Q: The target is large ribosomal subunit protein uL18: MITQIDRKAIRMKKHKRVRKSVFGTAERPRLAVFRSLNHIYAQVINDELGVTLATASSLDAEFKAAELAGGNVEGAKKVGDLVAKRALEKGVSKVVFDRGGNIYHGRIAAVAEAAREAGLEF

The starting antibody Fv, numbered sequentially along each chain, is: VH: QVQLVQSGAEVKKPGSSVKVSCKASGGSFDYYYMHWVRQAPGQGLEWIGRIYPDYDVTNYNQKFKGRATITADKSTSTAYMELSSLRSEDTAVYYCARQELRPFGYFDYWGQGTLVTVSS VL: QIQLTQSPSSLSASVGDRVTITCSASSSVFFIYWYQQKPGKAPKAWIYYTSNLESGVPSRFSGSGSGTDYTLTISSLQPEDFATYYCQQIEELPYTFGGGTKVEIK

Backbone model:
Amino acid sequence: MITQIDRKAIRMKKHKRVRKSVFGTAERPRLAVFRSLNHIYAQVINDELGVTLATASSLDAEFKAAELAGGNVEGAKKVGDLVAKRALEKGVSKVVFDRGGNIYHGRIAAVAEAAREAGLEF
Amino acid sequence: QVQLVQSGAEVKKPGSSVKVSCKASGGSFDYYYMHWVRQAPGQGLEWIGRIYPDYDVTNYNQKFKGRATITADKSTSTAYMELSSLRSEDTAVYYCARQELRPFGYFDYWGQGTLVTVSS
Amino acid sequence: QIQLTQSPSSLSASVGDRVTITCSASSSVFFIYWYQQKPGKAPKAWIYYTSNLESGVPSRFSGSGSGTDYTLTISSLQPEDFATYYCQQIEELPYTFGGGTKVEIK
């Protein structure tokens, strides 16, 4: 009985830990994305040096000027476009995408797709 | 629900070393940076360094280079900070703090602190 | 590295007063983070992303600012707000804190 319960708990732990950790370098910085109920955030990071290379979020002045909401796909596309353009301005063209344990869907996918359309390779 | 539990207070003589532990529970140890921060009596917060346990990559404040060593054991979800060649100025409370890898992750949880007293 | 200068280093105010703490960065940052620390206790995350309150933080607290100049405001100081408040940047290593602002009730 105890062994049966332990095996079930172990399998549940394994499924929760399926997401991969990601590490950004100078050649391929990490494009990390986080969503909350009403906002979306993106950051391009060199993890080796602990340096932020580009940022964008739905709290950004340029985002607010576009009168978009951070809680939907359209707002996520804007954040993806902004972070990608800002990364390119800093000479960053290649990234590794970090979905932060989120499923590649909805707003997370929208950020990634918009960033690719703006010119980031990943 | 996430909890960082640190080892107990230590009294050390000048010239010796101390190793402080920080055990994470109630959450994944993966996907976080673990930071070490100290606070001398009556003083502010000073960043010592961090470890990214998934890749075993460390970064140190230059002030502590050569004296501080940060390690982690993923199997026990425990991070360690060792400070060598102790001086009286190293008397402080030493904190661990975790930082999520998400964009703009901050120090969301802190350990209770470990007082290290260096006296002759 | 990015230096954070907090002002004032300490203050005394009466219950009900409006209190404003400033944090100036030596170069522009995207967000500033605030921590509350009570004597003998670890710091607690208080305000993140410049203006967002952590869970359980009373609505009398607010944060604002951009670029290099940031503030934490308590609209009506309460006895439980006695603490030291620290700002932090996480733009680049070494991560740095402001010198702290100790808030005392008179």

A: All structures and binding effects here are predicted from computer models, not measured.

Q: What does VH Tyr55→Lys + Val57→Ala do? Both residues touch target Phe23, and Tyr55 also meets Ser21 and Val22.

A: The modelled interaction is about as strong, so the start remains the working design. Both replacements keep touching Phe23, and the lost contacts, including a hydrogen bond to target Ser21's backbone, seem dispensable.

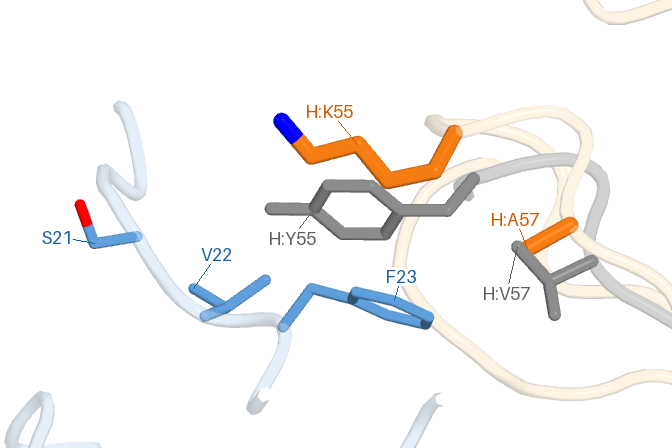
VH Tyr55→Lys + Val57→Ala (old gray, new orange) beside target Ser21, Val22 and Phe23 (blue). Dashes in these pictures mark polar contacts in a single prediction; a bond that most other predictions lack is treated as absent in the text.

Q: And VH Leu101→Tyr + Phe104→Gly? Leu101's backbone bonds to target Arg30, while Phe104 lies against target Tyr41, Gln43 and Thr55.

A: The modelled interface deteriorates. The binder shifts, and Tyr101 bonds to target Val22 and Asp47, but Gly104 makes little contact. Losing the aromatic ring may outweigh those gains.

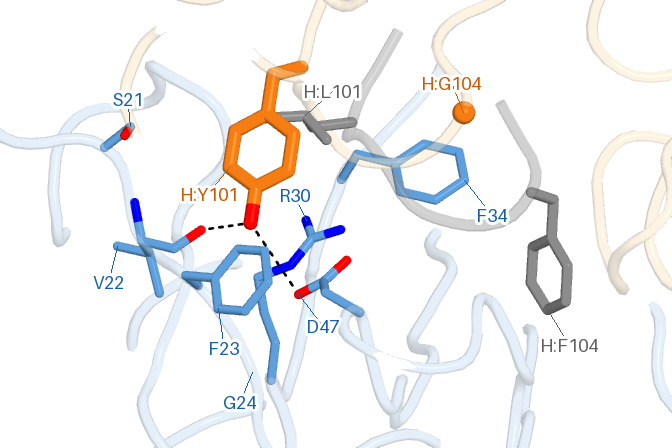
VH Leu101→Tyr + Phe104→Gly near target Val22, Phe34 and Asp47.

Q: What about VH Arg102→Gly + VL Leu93→Val? They touch target Phe34 and Gly50, respectively.

A: The modelled interaction holds level, and the mutant is set aside. Val93 keeps the backbone bond to Gly50, which presumably needs no particular side chain. Gly102 leaves Phe34 as the binder shifts.

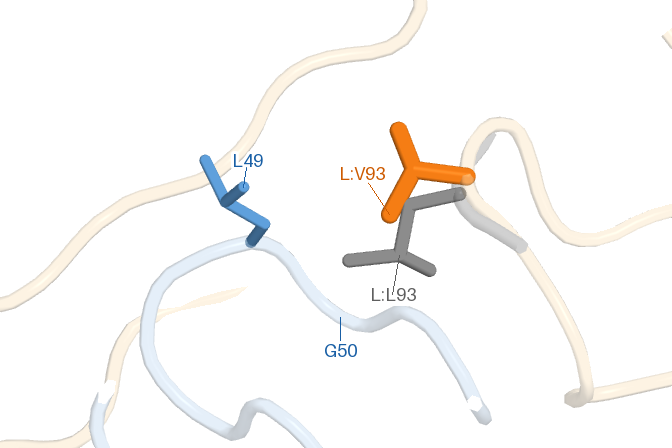
VL Leu93→Val beside target Leu49 and Gly50.

Q: Suppose it is VH Arg102→Gly + VL Asn52→Glu? Arg102 meets target Phe34, and Asn52 only grazes target Tyr41.

A: The modelled interaction gets stronger, making this the working design. In a shifted pose, Glu52 contacts target Phe34 and hydrogen-bonds to Ser36 and Tyr41, while Gly102 makes little contact. Glutamate's longer reach toward those hydroxyls is a likely reason, though the changes come together.

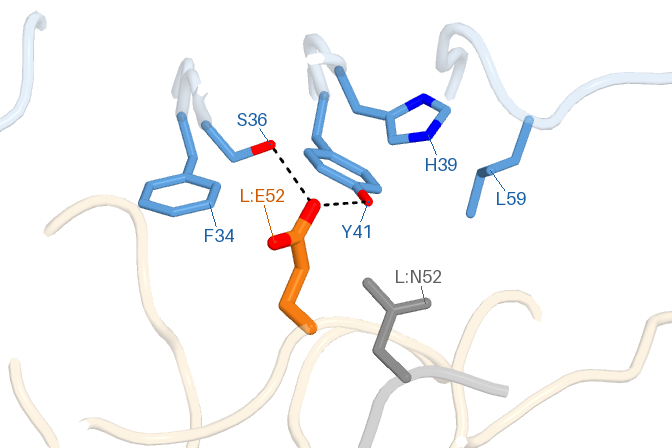
VL Asn52→Glu among target Phe34, Ser36 and Tyr41.

Q: How does VH Tyr33→His + VH Phe104→Met + VL Glu52→Gln fare? Tyr33 bonds to target Asp47, Phe104 now rests on target Phe34, and Glu52 holds those hydroxyls.

A: The modelled interface deteriorates sharply. Met104 still reaches Phe34, but His33 and Gln52 lose the hydrogen bonds. Neutral glutamine may be a poorer acceptor than glutamate, although any of the changes could contribute.

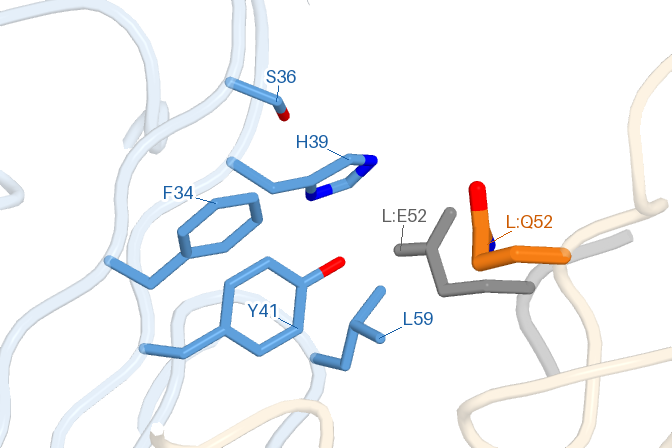
VL Glu52→Gln near target Ser36, His39 and Tyr41.

Q: And VH Leu101→Thr + VL Leu93→Pro? Leu101 touches target Phe23 and Arg30; Leu93 touches target Leu49 and Gly50.

A: This mutant improves the modelled interface and becomes the working design. Thr101 keeps the backbone bond to Arg30 and adds a bond to target Arg19, while Pro93 sits against Gly50. A small polar residue may suit the arginines, and proline may steady its loop.

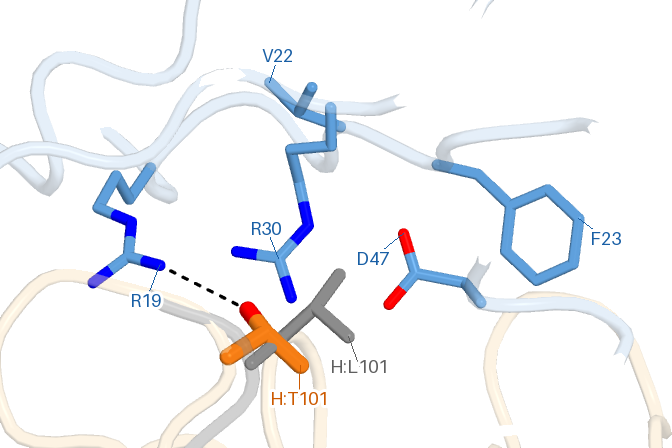
VH Leu101→Thr near target Arg19, Phe23 and Arg30.

Q: What of VH Tyr55→Lys + VL Ile90→Leu? Tyr55 contacts target Ser21 and Phe23, and Ile90 skims target Thr52.

A: Modelled strength is essentially unchanged, and neither is kept. Lys55 still meets Phe23, plausibly through its hydrocarbon stem, and Leu90 stays peripheral.

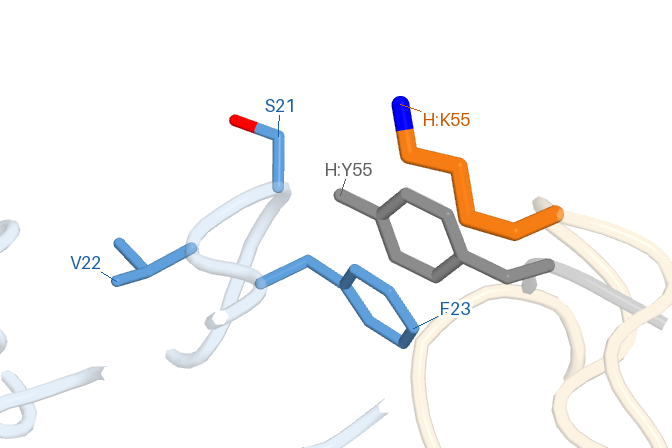
VH Tyr55→Lys beside target Ser21 and Phe23.

Q: And VH Tyr52→Phe + Asp54→Asn? Both bond to target Ser21, and Tyr52 also bonds to Val22's backbone and touches Phe23.

A: The modelled interface is about as good, so the working design stands. Those bonds vanish while Phe52 stays against Phe23, suggesting that the ring matters more than its hydroxyl.

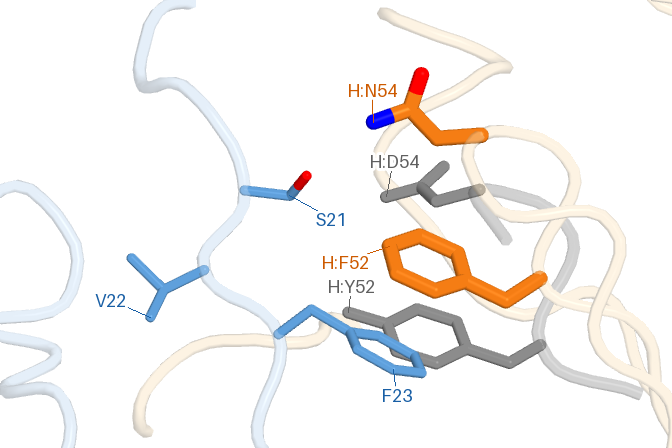
VH Tyr52→Phe + Asp54→Asn near target Ser21, Val22 and Phe23.

Q: What follows from VH Tyr31→Arg + Thr101→Ser? Tyr31 lies along target Arg19 to Ser21; Thr101 bonds to target Arg19 and Arg30.

A: Little changes in modelled strength, and neither is adopted. Both positions lose steady contact, but new bonds, including one from VH Gly102's backbone to target Arg30, may compensate.

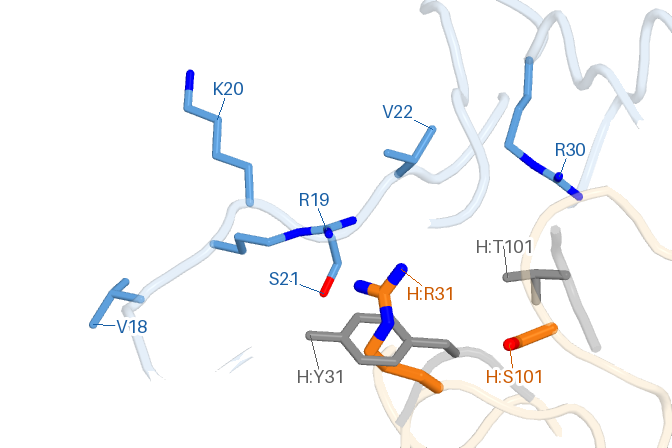
VH Tyr31→Arg + Thr101→Ser near target Arg19, Ser21 and Arg30.

Q: How about VH Tyr33→Phe + Gln99→Gly + Gly105→Ile? Only Tyr33 has a steady contact, its bond to target Asp47.

A: The modelled interaction gets stronger, and all three enter the working design. Phe33 rests against Asp47, Ile105 brushes target Arg30, Gly99 has no steady contact, and VL Tyr49 gains contact with target Gln43. These contacts do not readily explain the gain; altered loop shape might.

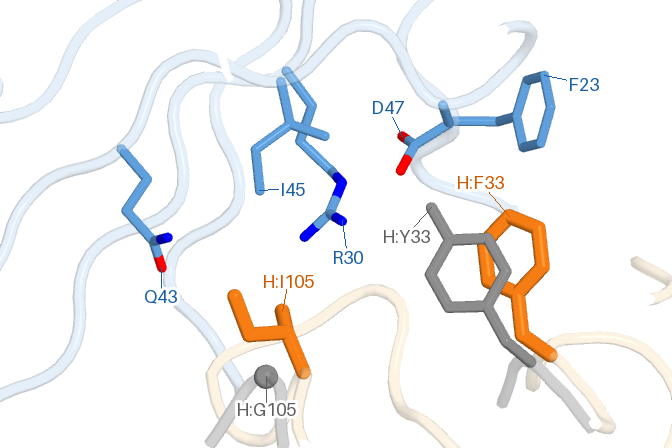
VH Tyr33→Phe + Gly105→Ile near target Arg30, Gln43 and Asp47.

Q: And VL Phe30→Thr + Glu52→Thr? Phe30 covers target Thr52 and Thr55, while Glu52 bonds to target Ser36 and Tyr41.

A: Here the modelled interaction gets weaker. VL Thr30 bonds to target Thr55, and VL Thr52 keeps the Tyr41 bond but loses Ser36. Threonine is probably too short to bridge both.

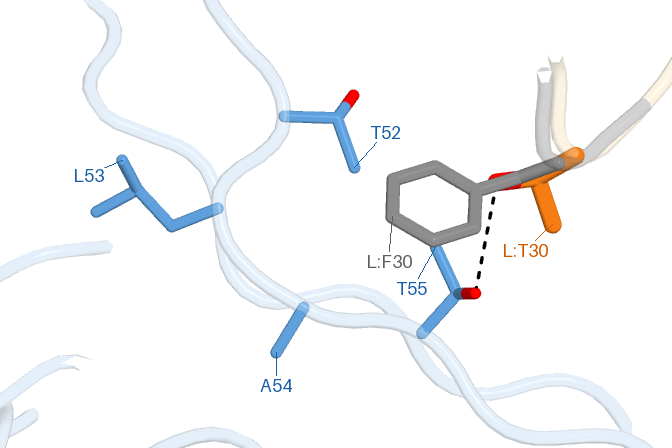
VL Phe30→Thr beside target Thr52 and Thr55.

Q: What does VL Glu52→Lys + Glu54→Gly do? Glu52 bridges those same hydroxyls, and Glu54 has no stable contact.

A: It weakens the modelled interaction. Lys52 touches target Phe34 and Ser36 but makes neither hydrogen bond. Lysine cannot accept them, which probably matters here.

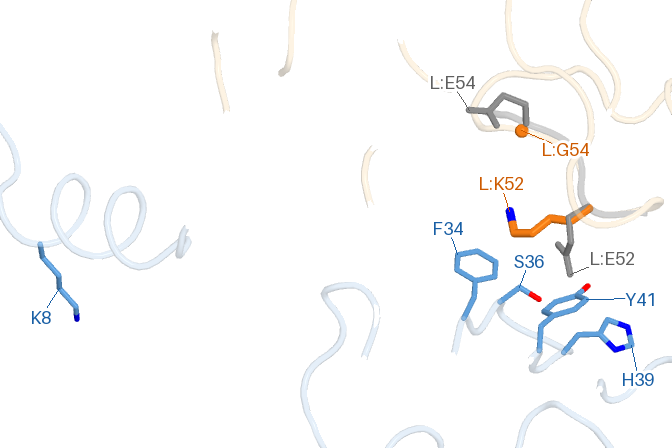
VL Glu52→Lys + Glu54→Gly near target Phe34, Ser36 and Tyr41.

Q: And VL Phe30→Thr + Ser51→Met? Phe30 covers target Thr52 and Thr55; Ser51 grazes target Tyr41 and Leu59.

A: The modelled interface comes out level, leaving the working design in place. Thr30 again bonds to Thr55, and Met51 reaches Leu59. That points to losing VL Glu52 as the cost in the double-threonine mutant, unless methionine compensates here.

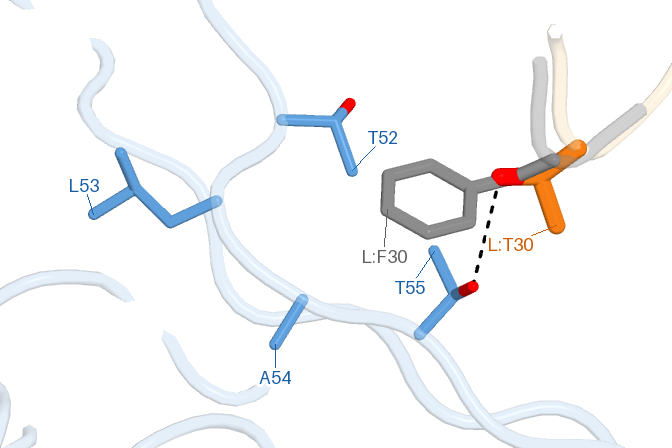
VL Phe30→Thr near target Thr52, Ala54 and Thr55.

Q: What about VH Asp108→Leu + VL Phe30→Leu + VL Ile90→Asp? Asp108 has no steady contact, Phe30 covers the two target threonines, and Ile90 skims target Thr52.

A: The modelled interaction gets much weaker. Leu30 retains only target Thr55, Asp90 hardly reaches the target, and VL Pro93 loses target Gly50. Such modest losses leave the size unexplained; adding or removing charge may unsettle the loops.

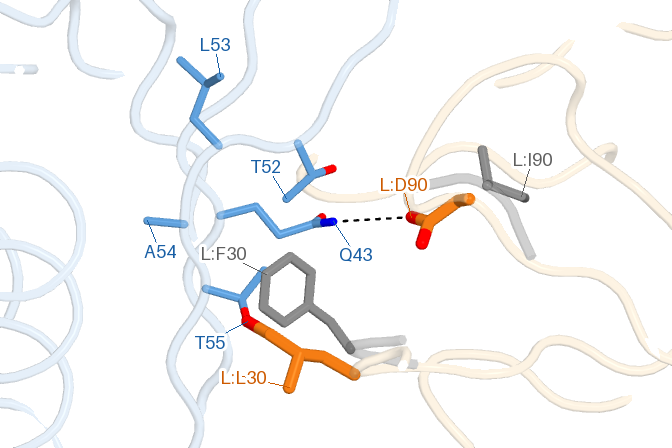
VL Phe30→Leu + Ile90→Asp near target Gln43, Thr52 and Thr55.

Q: And VH Tyr55→Lys + Gly102→Arg? Tyr55 touches target Phe23, and Gly102 sits loosely by target Arg30 and Asp98.

A: The modelled interface stays much the same, so neither carries forward. Lys55 keeps Phe23, and Arg102 bonds to Arg30 through its backbone, suggesting that glycine is not essential there.

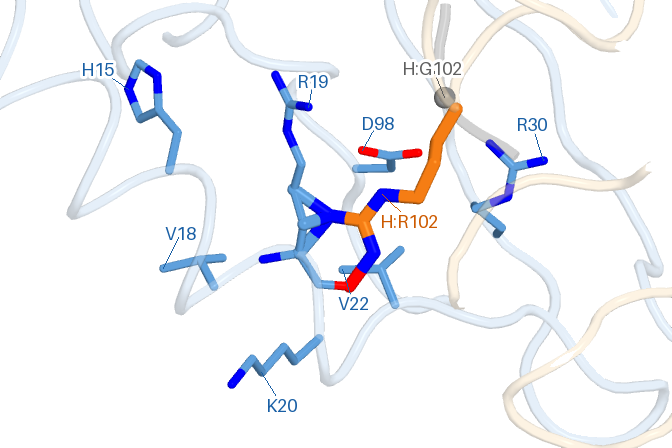
VH Gly102→Arg near target Arg19, Arg30 and Asp98.

Q: How does VL Tyr48→Glu + Glu54→Gln fare? Framework Tyr48 leans on target Phe34; Glu54 has no lasting contact.

A: Modelled strength barely moves, and the working design stays. Glu48 only brushes Phe34, and Gln54 remains out of contact. Other binder rings around Phe34 may make this one redundant.

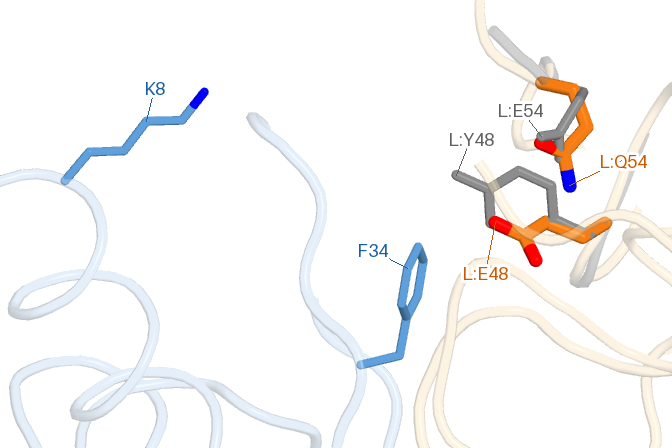
VL Tyr48→Glu + Glu54→Gln near target Lys8 and Phe34.

Q: Which design is best overall?

A: The one carrying VH Tyr33→Phe + Gln99→Gly + Leu101→Thr + Arg102→Gly + Gly105→Ile and VL Asn52→Glu + Leu93→Pro. Its modelled interaction is far stronger than the start's, and its interface is confidently predicted: VH: QVQLVQSGAEVKKPGSSVKVSCKASGGSFDYYFMHWVRQAPGQGLEWIGRIYPDYDVTNYNQKFKGRATITADKSTSTAYMELSSLRSEDTAVYYCARGETGPFIYFDYWGQGTLVTVSS VL: QIQLTQSPSSLSASVGDRVTITCSASSSVFFIYWYQQKPGKAPKAWIYYTSELESGVPSRFSGSGSGTDYTLTISSLQPEDFATYYCQQIEEPPYTFGGGTKVEIK

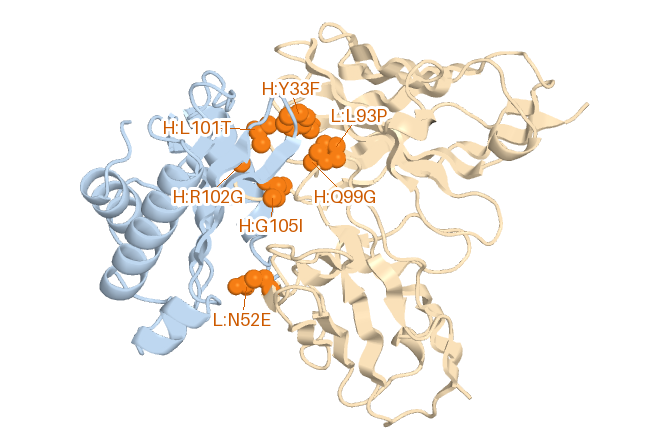
The final complex, with the target pale blue, the binder pale orange and changed side chains as orange spheres.

Q: So what does this target want from a binder?

A: The predictions most consistently favor glutamate at VL 52, bridging target Ser36 and Tyr41. Around it, they place rings on the target's strands: VL Phe31 and Tyr49 on target Tyr41 and Gln43, and VH Pro103 and Phe104 on target Phe34. VH Tyr52 covers target Phe23, while VH Arg50, VH Asn59 and VL Glu91 bond to the target's backbone.

They also favor VH Thr101 with VL Pro93, and VH Phe33 with Gly99 and Ile105, though only as groups. VH 55 accepts lysine, VH 52 phenylalanine and VL 30 threonine.

They disfavor glutamine, threonine or lysine at VL 52, glycine at VH 104 alongside tyrosine at VH 101, and the combination of VL Asp90, VL Leu30 and VH Leu108. Each warning comes from mutants with several changes, so blame for any single residue remains an inference.